# Mutating a minibinder against an archaeal GTP-binding protein

The target is a GTP-binding protein from a Thermoproteota archaeon.

Target sequence: MRMRQIKLYVAGPHRAGKTTLIHYLDPDAVSIDYEGPKSTTTVAFDYGLVYWIPKKKELLPMSKYNKKKEKYSRQEVWKVVLIGTPGQERFAPVRESLVRGCSAVVYVVDSADFDERAINIFTEIGNYFEEGTPLVVLANKQDLKGALTGREVVSRLGTEAPVFETIATKGKNIKEAILALLEMVRRKMQ

Starting binder sequence: NEDEELFDKLMYQIINYFEVLAMLMEWLAERGGLPESLIKEFNSLKERYDYIAKTRDLELAKKLHKDVKELVDKVIDQMREVENQ

Here is the predicted structure of the unmutated complex.
């Protein structure tokens, strides 16, 4: 029987910390940063994978999971794929295909550089997912001067989604936010 | 040791690139834009992966890692061509 899998769509404005978040969770995640000849065509793509053991509340990259694999042979274990893509309009059909099968959203914003771009992207991603799709907001870069609080971020986004104040470069509240989102997904699937 | 850890890392990343490639190539196939040459290249890379996984040759893993990334770029370029039509 195949291990159950969850795909998380990691979204947010350019430079909000999506790549940093994914690489914090999976140090060996792959990242593609392709810029076309016209510089107006940019593809930023991140793909990471961690193993989730719900009863242990553990998120492990492959190297750590493999070292403990026998320990978990009788445990419920999930593969958690993290996919980050750019939000550019011209790549909407590509983005739609890549988010197909995603069960939840991790929405990352730069709390110290929050503007209309974050709101517009948030509205756009709402079109890809059914109402009630689990979502958390990461009010990232809390270490920077002038960072908005998590409450201010979700107020400006117009959402009731749970919010976590994060510092992705230091791993602050990252695993906590992802575990919370994963429990929301697990409950919905039961 | 460091060489064995690097090998494992490279092979893991190659598998993740294969997952990305499979998703992007599916998008192209649904739209009739997936050239046979890209399919052949993808299958060739997967055969090379199987060989390298058995031999554990680090230098071949480095080469394959580079070649897989290049195929990702080719597939992205093809996606742009399809969108511009």

Every structure and binding outcome here comes from prediction rather than experiment.

## Design 1: E19→M

The starting binder is the first reference. Its E19, in helix 1, rests against target Y47. With E19→M, predicted affinity decreases sharply, and the model finds no convincing way to dock the binder. Methionine removes a charge and adds a flexible hydrophobic chain, but without a reliable pose the cause of the loss is unclear.

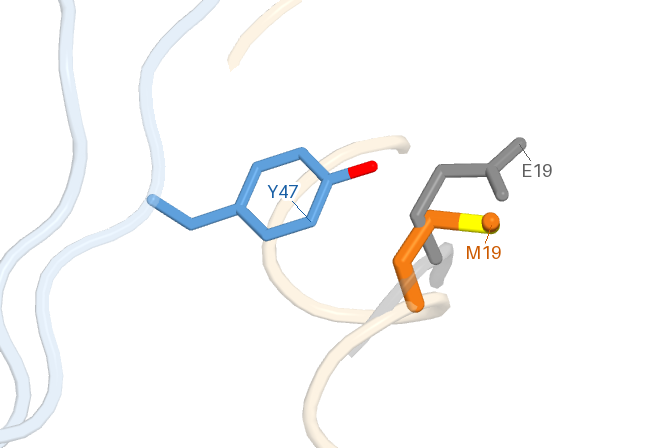
E19→M beside target Y47, with the old side chain in gray, the new one in orange and target residues in blue. These views use one predicted model apiece and draw its polar contacts as dashes; some don't hold up in repeat predictions, and the text doesn't count them.

## Design 2: Q13→F

Binder Q13, in helix 1, hydrogen-bonds to the backbone of target D28 and touches target V30. Q13→F is much less likely to bind, by the model, and has no dependable pose. Phenylalanine cannot make that hydrogen bond, and its ring may be too bulky beside the target's loop.

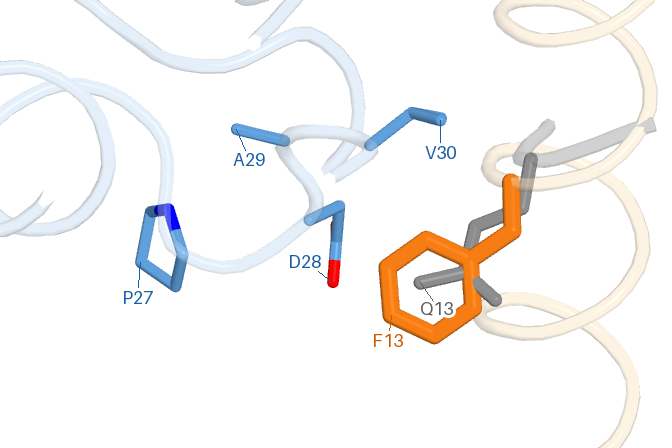
Q13→F with target P27, D28, A29 and V30.

## Design 3: L24→W

Further along helix 1, binder L24 touches target L98. Computed binding goes up substantially with L24→W, which becomes the reference.

The tryptophan lies against target I32, F45 and V94 and hydrogen-bonds to target S97. Its large ring probably covers a hydrophobic patch that leucine could not span. Neighbors adjust too: binder W27 trades a hydrogen bond to the backbone of target P93 for one to target E96, and binder R31 forms a salt bridge with E96.

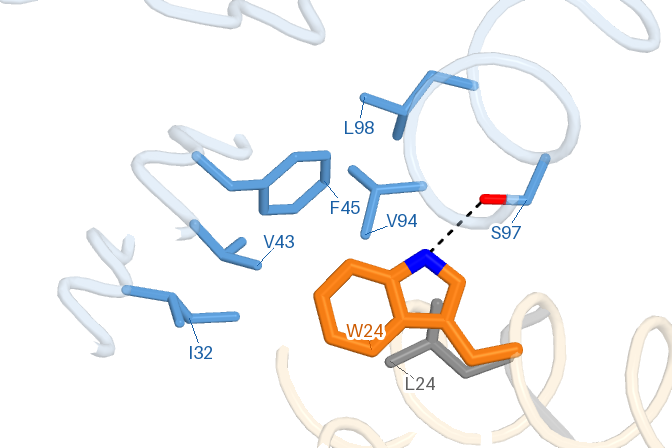
L24→W among target I32, V43, F45, V94, S97 and L98.

## Design 4: Y12→N and R80→E

Binder Y12, in helix 1, hydrogen-bonds to target D26 and the backbone of L49, and also touches D28 and M62. Binder R80, in helix 3, lies against target T41 and F91. With Y12→N and R80→E together, predicted affinity increases, and both mutations join W24 in the reference.

N12 hydrogen-bonds to target D28 and still touches M62, while E80 adds hydrogen bonds to target T40 and T41. Binder K9 also gains a salt bridge with target D28. Shorter polar side chains may suit these sites, though neither mutation can be credited separately.

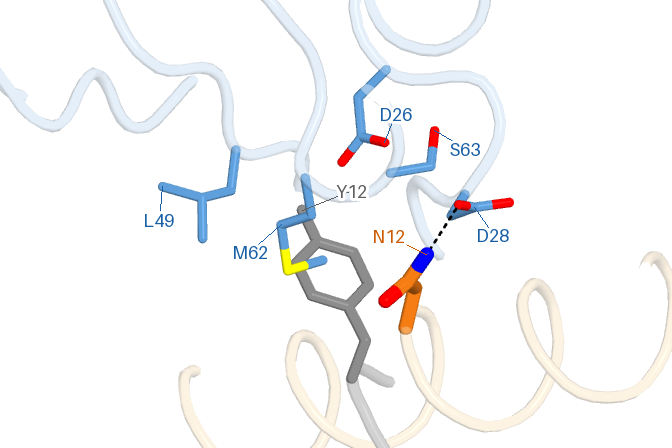
Y12→N with target D26, D28, L49, M62 and S63.

## Design 5: Y17→A

Binder Y17, in helix 1, covers target V30 and I32. Y17→A is predicted to bind far worse than the reference. Alanine hardly reaches either residue, and the salt bridge between binder K9 and target D28 disappears. The ring probably supplies hydrophobic burial that a methyl group cannot replace.

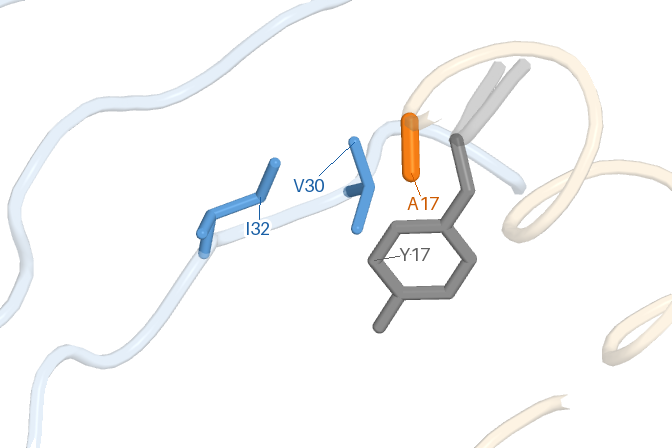
Y17→A beside target V30 and I32.

## Design 6: E83→D

Near the binder's C-terminus, E83 touches target P93. Shortening it with E83→D leaves computed binding essentially unchanged, so the reference stays. Aspartate keeps both the charge and the contact, which suggests that exact length matters little here.

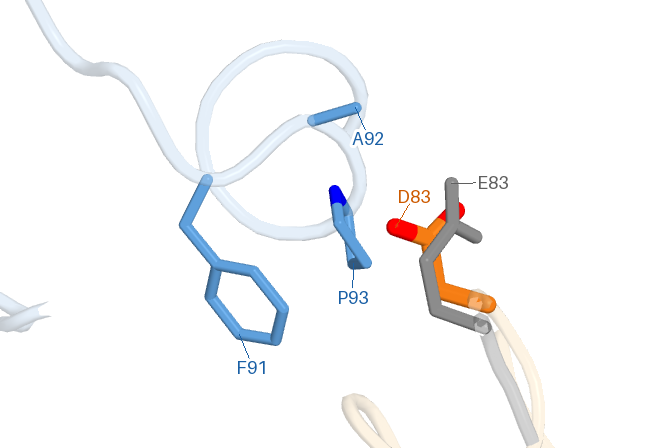
E83→D near target F91, A92 and P93.

## Design 7: D73→F

Binder D73, in helix 3, sits against target Y34. Predicted affinity holds steady with D73→F, and the mutation is not kept. Phenylalanine touches the same tyrosine and gains no other partner. Aromatic rings can pack favorably together, but this pairing seems to offer no net benefit.

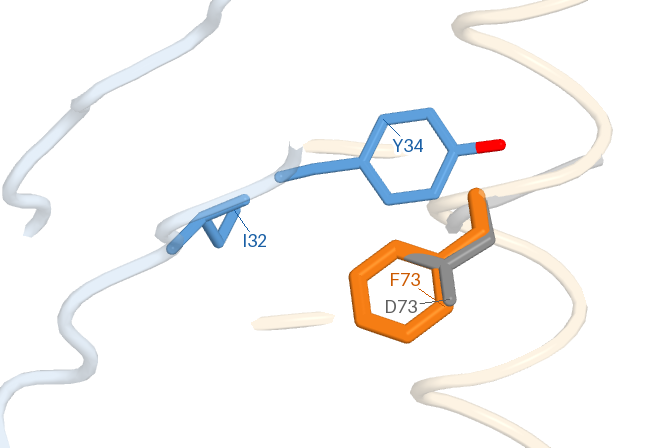
D73→F with target I32 and Y34.

## Design 8: E30→K

Binder E30, in helix 1, forms a salt bridge with target R100. After the charge reversal E30→K, the design is about as likely to bind, by the model, and the reference stands.

Both K30 and binder R31 now sit near the positive R100, while binder E80 gains a hydrogen bond to target S39. The original bridge may contribute little, as is common when water screens exposed charges.

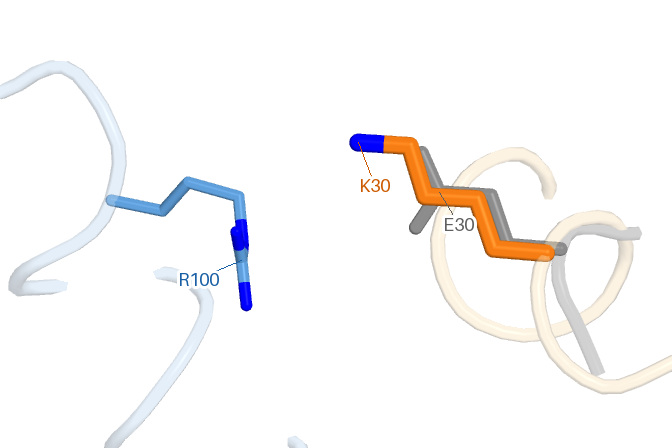
E30→K beside target R100.

## Design 9: N16→Y and I76→K

Binder N16, in helix 1, hydrogen-bonds to target D26 and the backbone of D28, and touches V30 and Y47. Binder I76, in helix 3, rests on target Y34 and V43. Computed binding goes down steeply with N16→Y and I76→K.

The binder adopts a different pose, with Y16 against target F45, D46 and Y47, and K76 in a salt bridge with target D33. Added bulk at a polar site, a charge at a hydrophobic site, or both may disfavor the original arrangement.

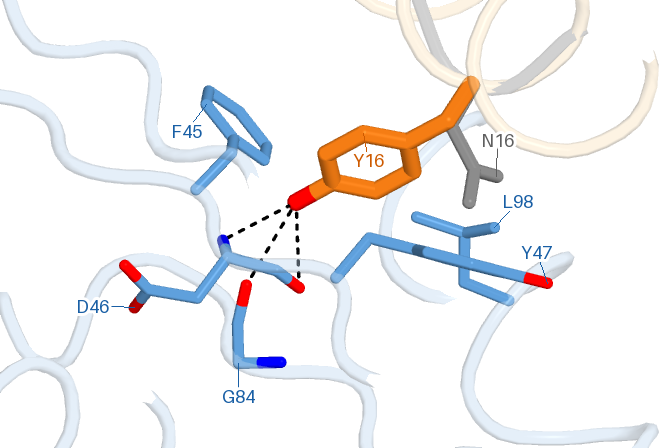
N16→Y with target F45, D46, Y47, G84 and L98, showing the old binder laid onto the new pose.

## Design 10: R31→K

Binder R31, in helix 1, pairs with target E96 in a salt bridge. R31→K is predicted to bind about as well as the reference and is not carried forward. Lysine keeps the positive charge but only grazes E96, so this bridge also appears dispensable.

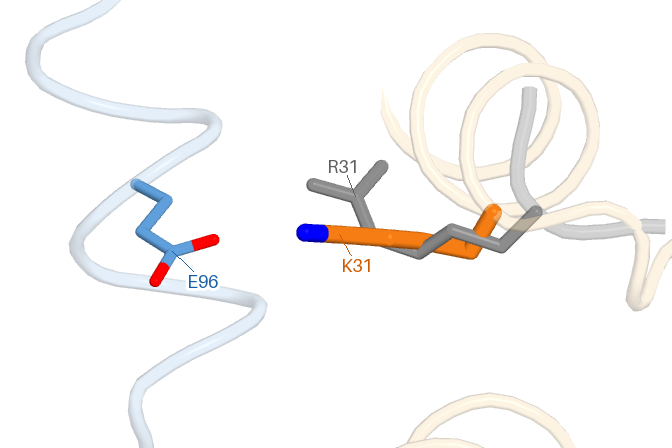
R31→K beside target E96.

## Design 11: R31→P and D73→N

This design replaces binder R31, the partner of target E96, and binder D73, which touches target Y34. With R31→P and D73→N, predicted affinity barely moves, and the reference is retained.

P31 makes no lasting target contact, while N73 stays against Y34. Binder W27 shifts toward target E96, S97 and R100, and binder W24 loses touch with target I32. Proline usually disrupts helices, but may be tolerated because it falls near the end of helix 1.

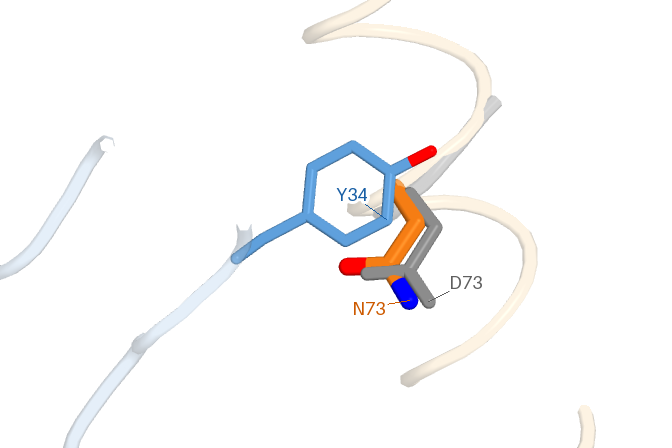
D73→N beside target Y34.

## Design 12: N12→S and E19→Q

Binder N12 hydrogen-bonds to target D28 and touches M62. Binder E19 lies against target Y47 and, in this reference, forms a salt bridge with target K79. Computed binding stays level with N12→S and E19→Q, and neither is kept.

S12 touches D28 without the hydrogen bond, and Q19 retains only the Y47 contact. The lost interactions may be minor, or a new salt bridge between binder D8 and target K67 may offset them.

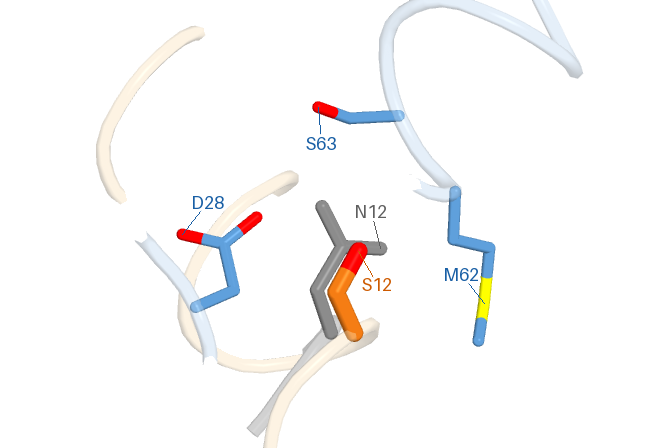
N12→S with target D28, M62 and S63.

## Design 13: D73→G

D73→G removes the binder side chain that rests on target Y34. The model finds this design neither more nor less likely to bind, so D73 stays. Glycine scarcely contacts the tyrosine. With phenylalanine and asparagine also tolerated, position 73 seems to contribute little.

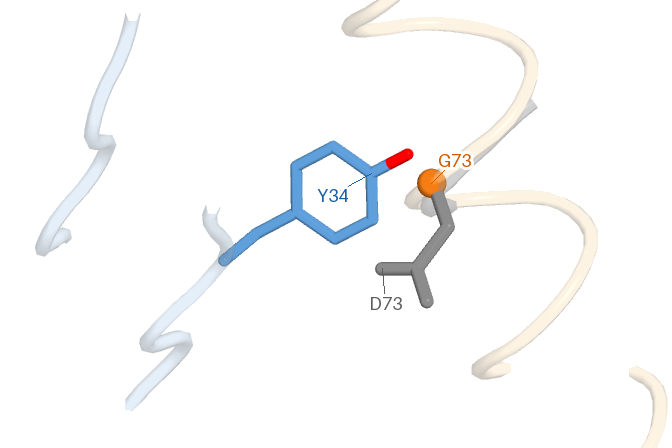
D73→G beside target Y34.

## Design 14: E19→G

E19→G removes the binder side chain that touches target Y47 and pairs with target K79. This design is predicted to bind better and becomes the reference.

Glycine loses the salt bridge and only brushes Y47, so the contacts do not explain the gain. Space near Y47 may matter more than charge. That would fit the tolerance of glutamine, which resembles glutamate in size, though it does not fully explain the large loss with methionine in the starting binder.

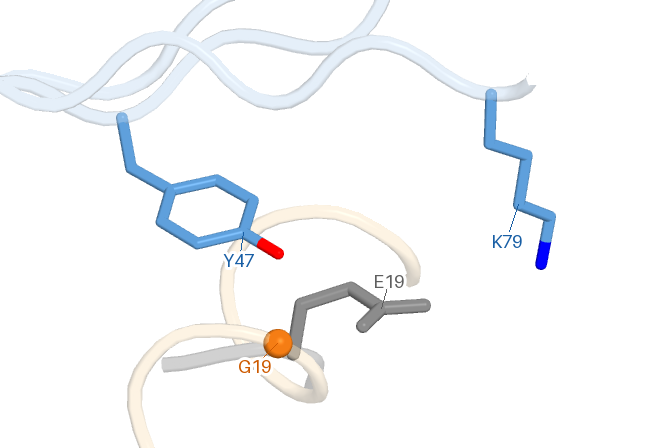
E19→G with target Y47 and K79.

## Design 15: N16→V and V20→A

Binder N16 hydrogen-bonds to target D26 and the backbone of D28. One helical turn away, binder V20 nestles against target I32, F45 and Y47. Predicted affinity decreases drastically with N16→V and V20→A, and the reference stands.

No reliable pose emerges. Valine cannot make asparagine's side-chain hydrogen bonds, and alanine offers less hydrophobic surface than valine. Either change, or both, could be responsible.

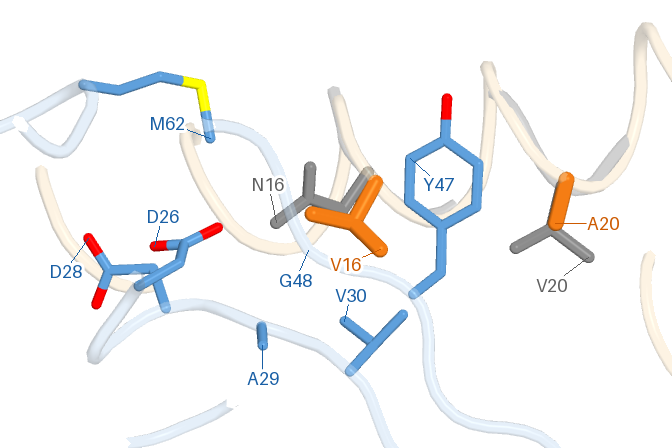
N16→V and V20→A laid onto the reference pose, with target D26, D28, A29, V30, Y47, G48 and M62.

## The resulting binder

Design 14 is the best overall, carrying Y12→N, E19→G, L24→W and R80→E. It has a confidently modelled interface and is predicted to bind far better than the starting binder.

Final sequence: NEDEELFDKLMNQIINYFGVLAMWMEWLAERGGLPESLIKEFNSLKERYDYIAKTRDLELAKKLHKDVKELVDKVIDQMEEVENQ

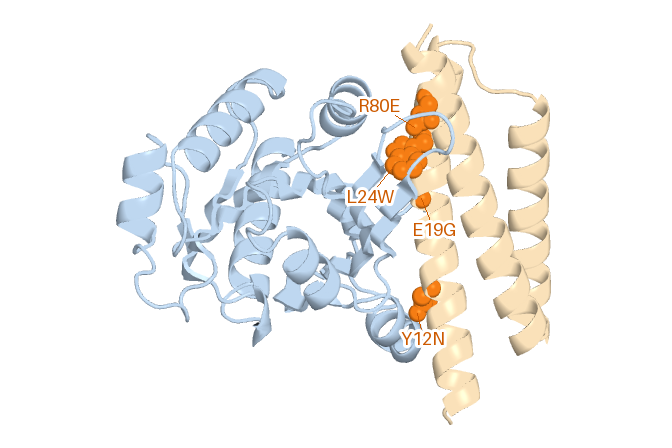
The final complex, with the target in pale blue, the binder in pale orange and side chains that differ from the start as orange spheres.

## What this target wants from a binder

The predictions favor hydrophobic coverage of the target's strand residues V30, I32, F45 and Y47 by binder helix 1. The clearest evidence is for large aromatic side chains, tyrosine at 17 and tryptophan at 24. Binder V20 sits between them, and I76 extends the coverage from helix 3 to target Y34 and V43. Both look worth keeping, although each was changed only alongside N16.

Around target D26 and D28, the predictions favor polar partners: binder K9, N12, Q13 and N16. Asparagine at 12 helps computed binding as a pair with glutamate at 80, near target T41. At binder position 19, beside target Y47, glycine fares best.

The changes to avoid are alanine at 17, phenylalanine at 13, methionine at 19 and, more tentatively, hydrophobic replacements for N16, a charge at 76 or a smaller residue at 20. Binder positions 30, 31, 73 and 83 tolerate the substitutions tried without a predicted gain, so a visible contact, even a salt bridge, need not mean that a residue carries the interface.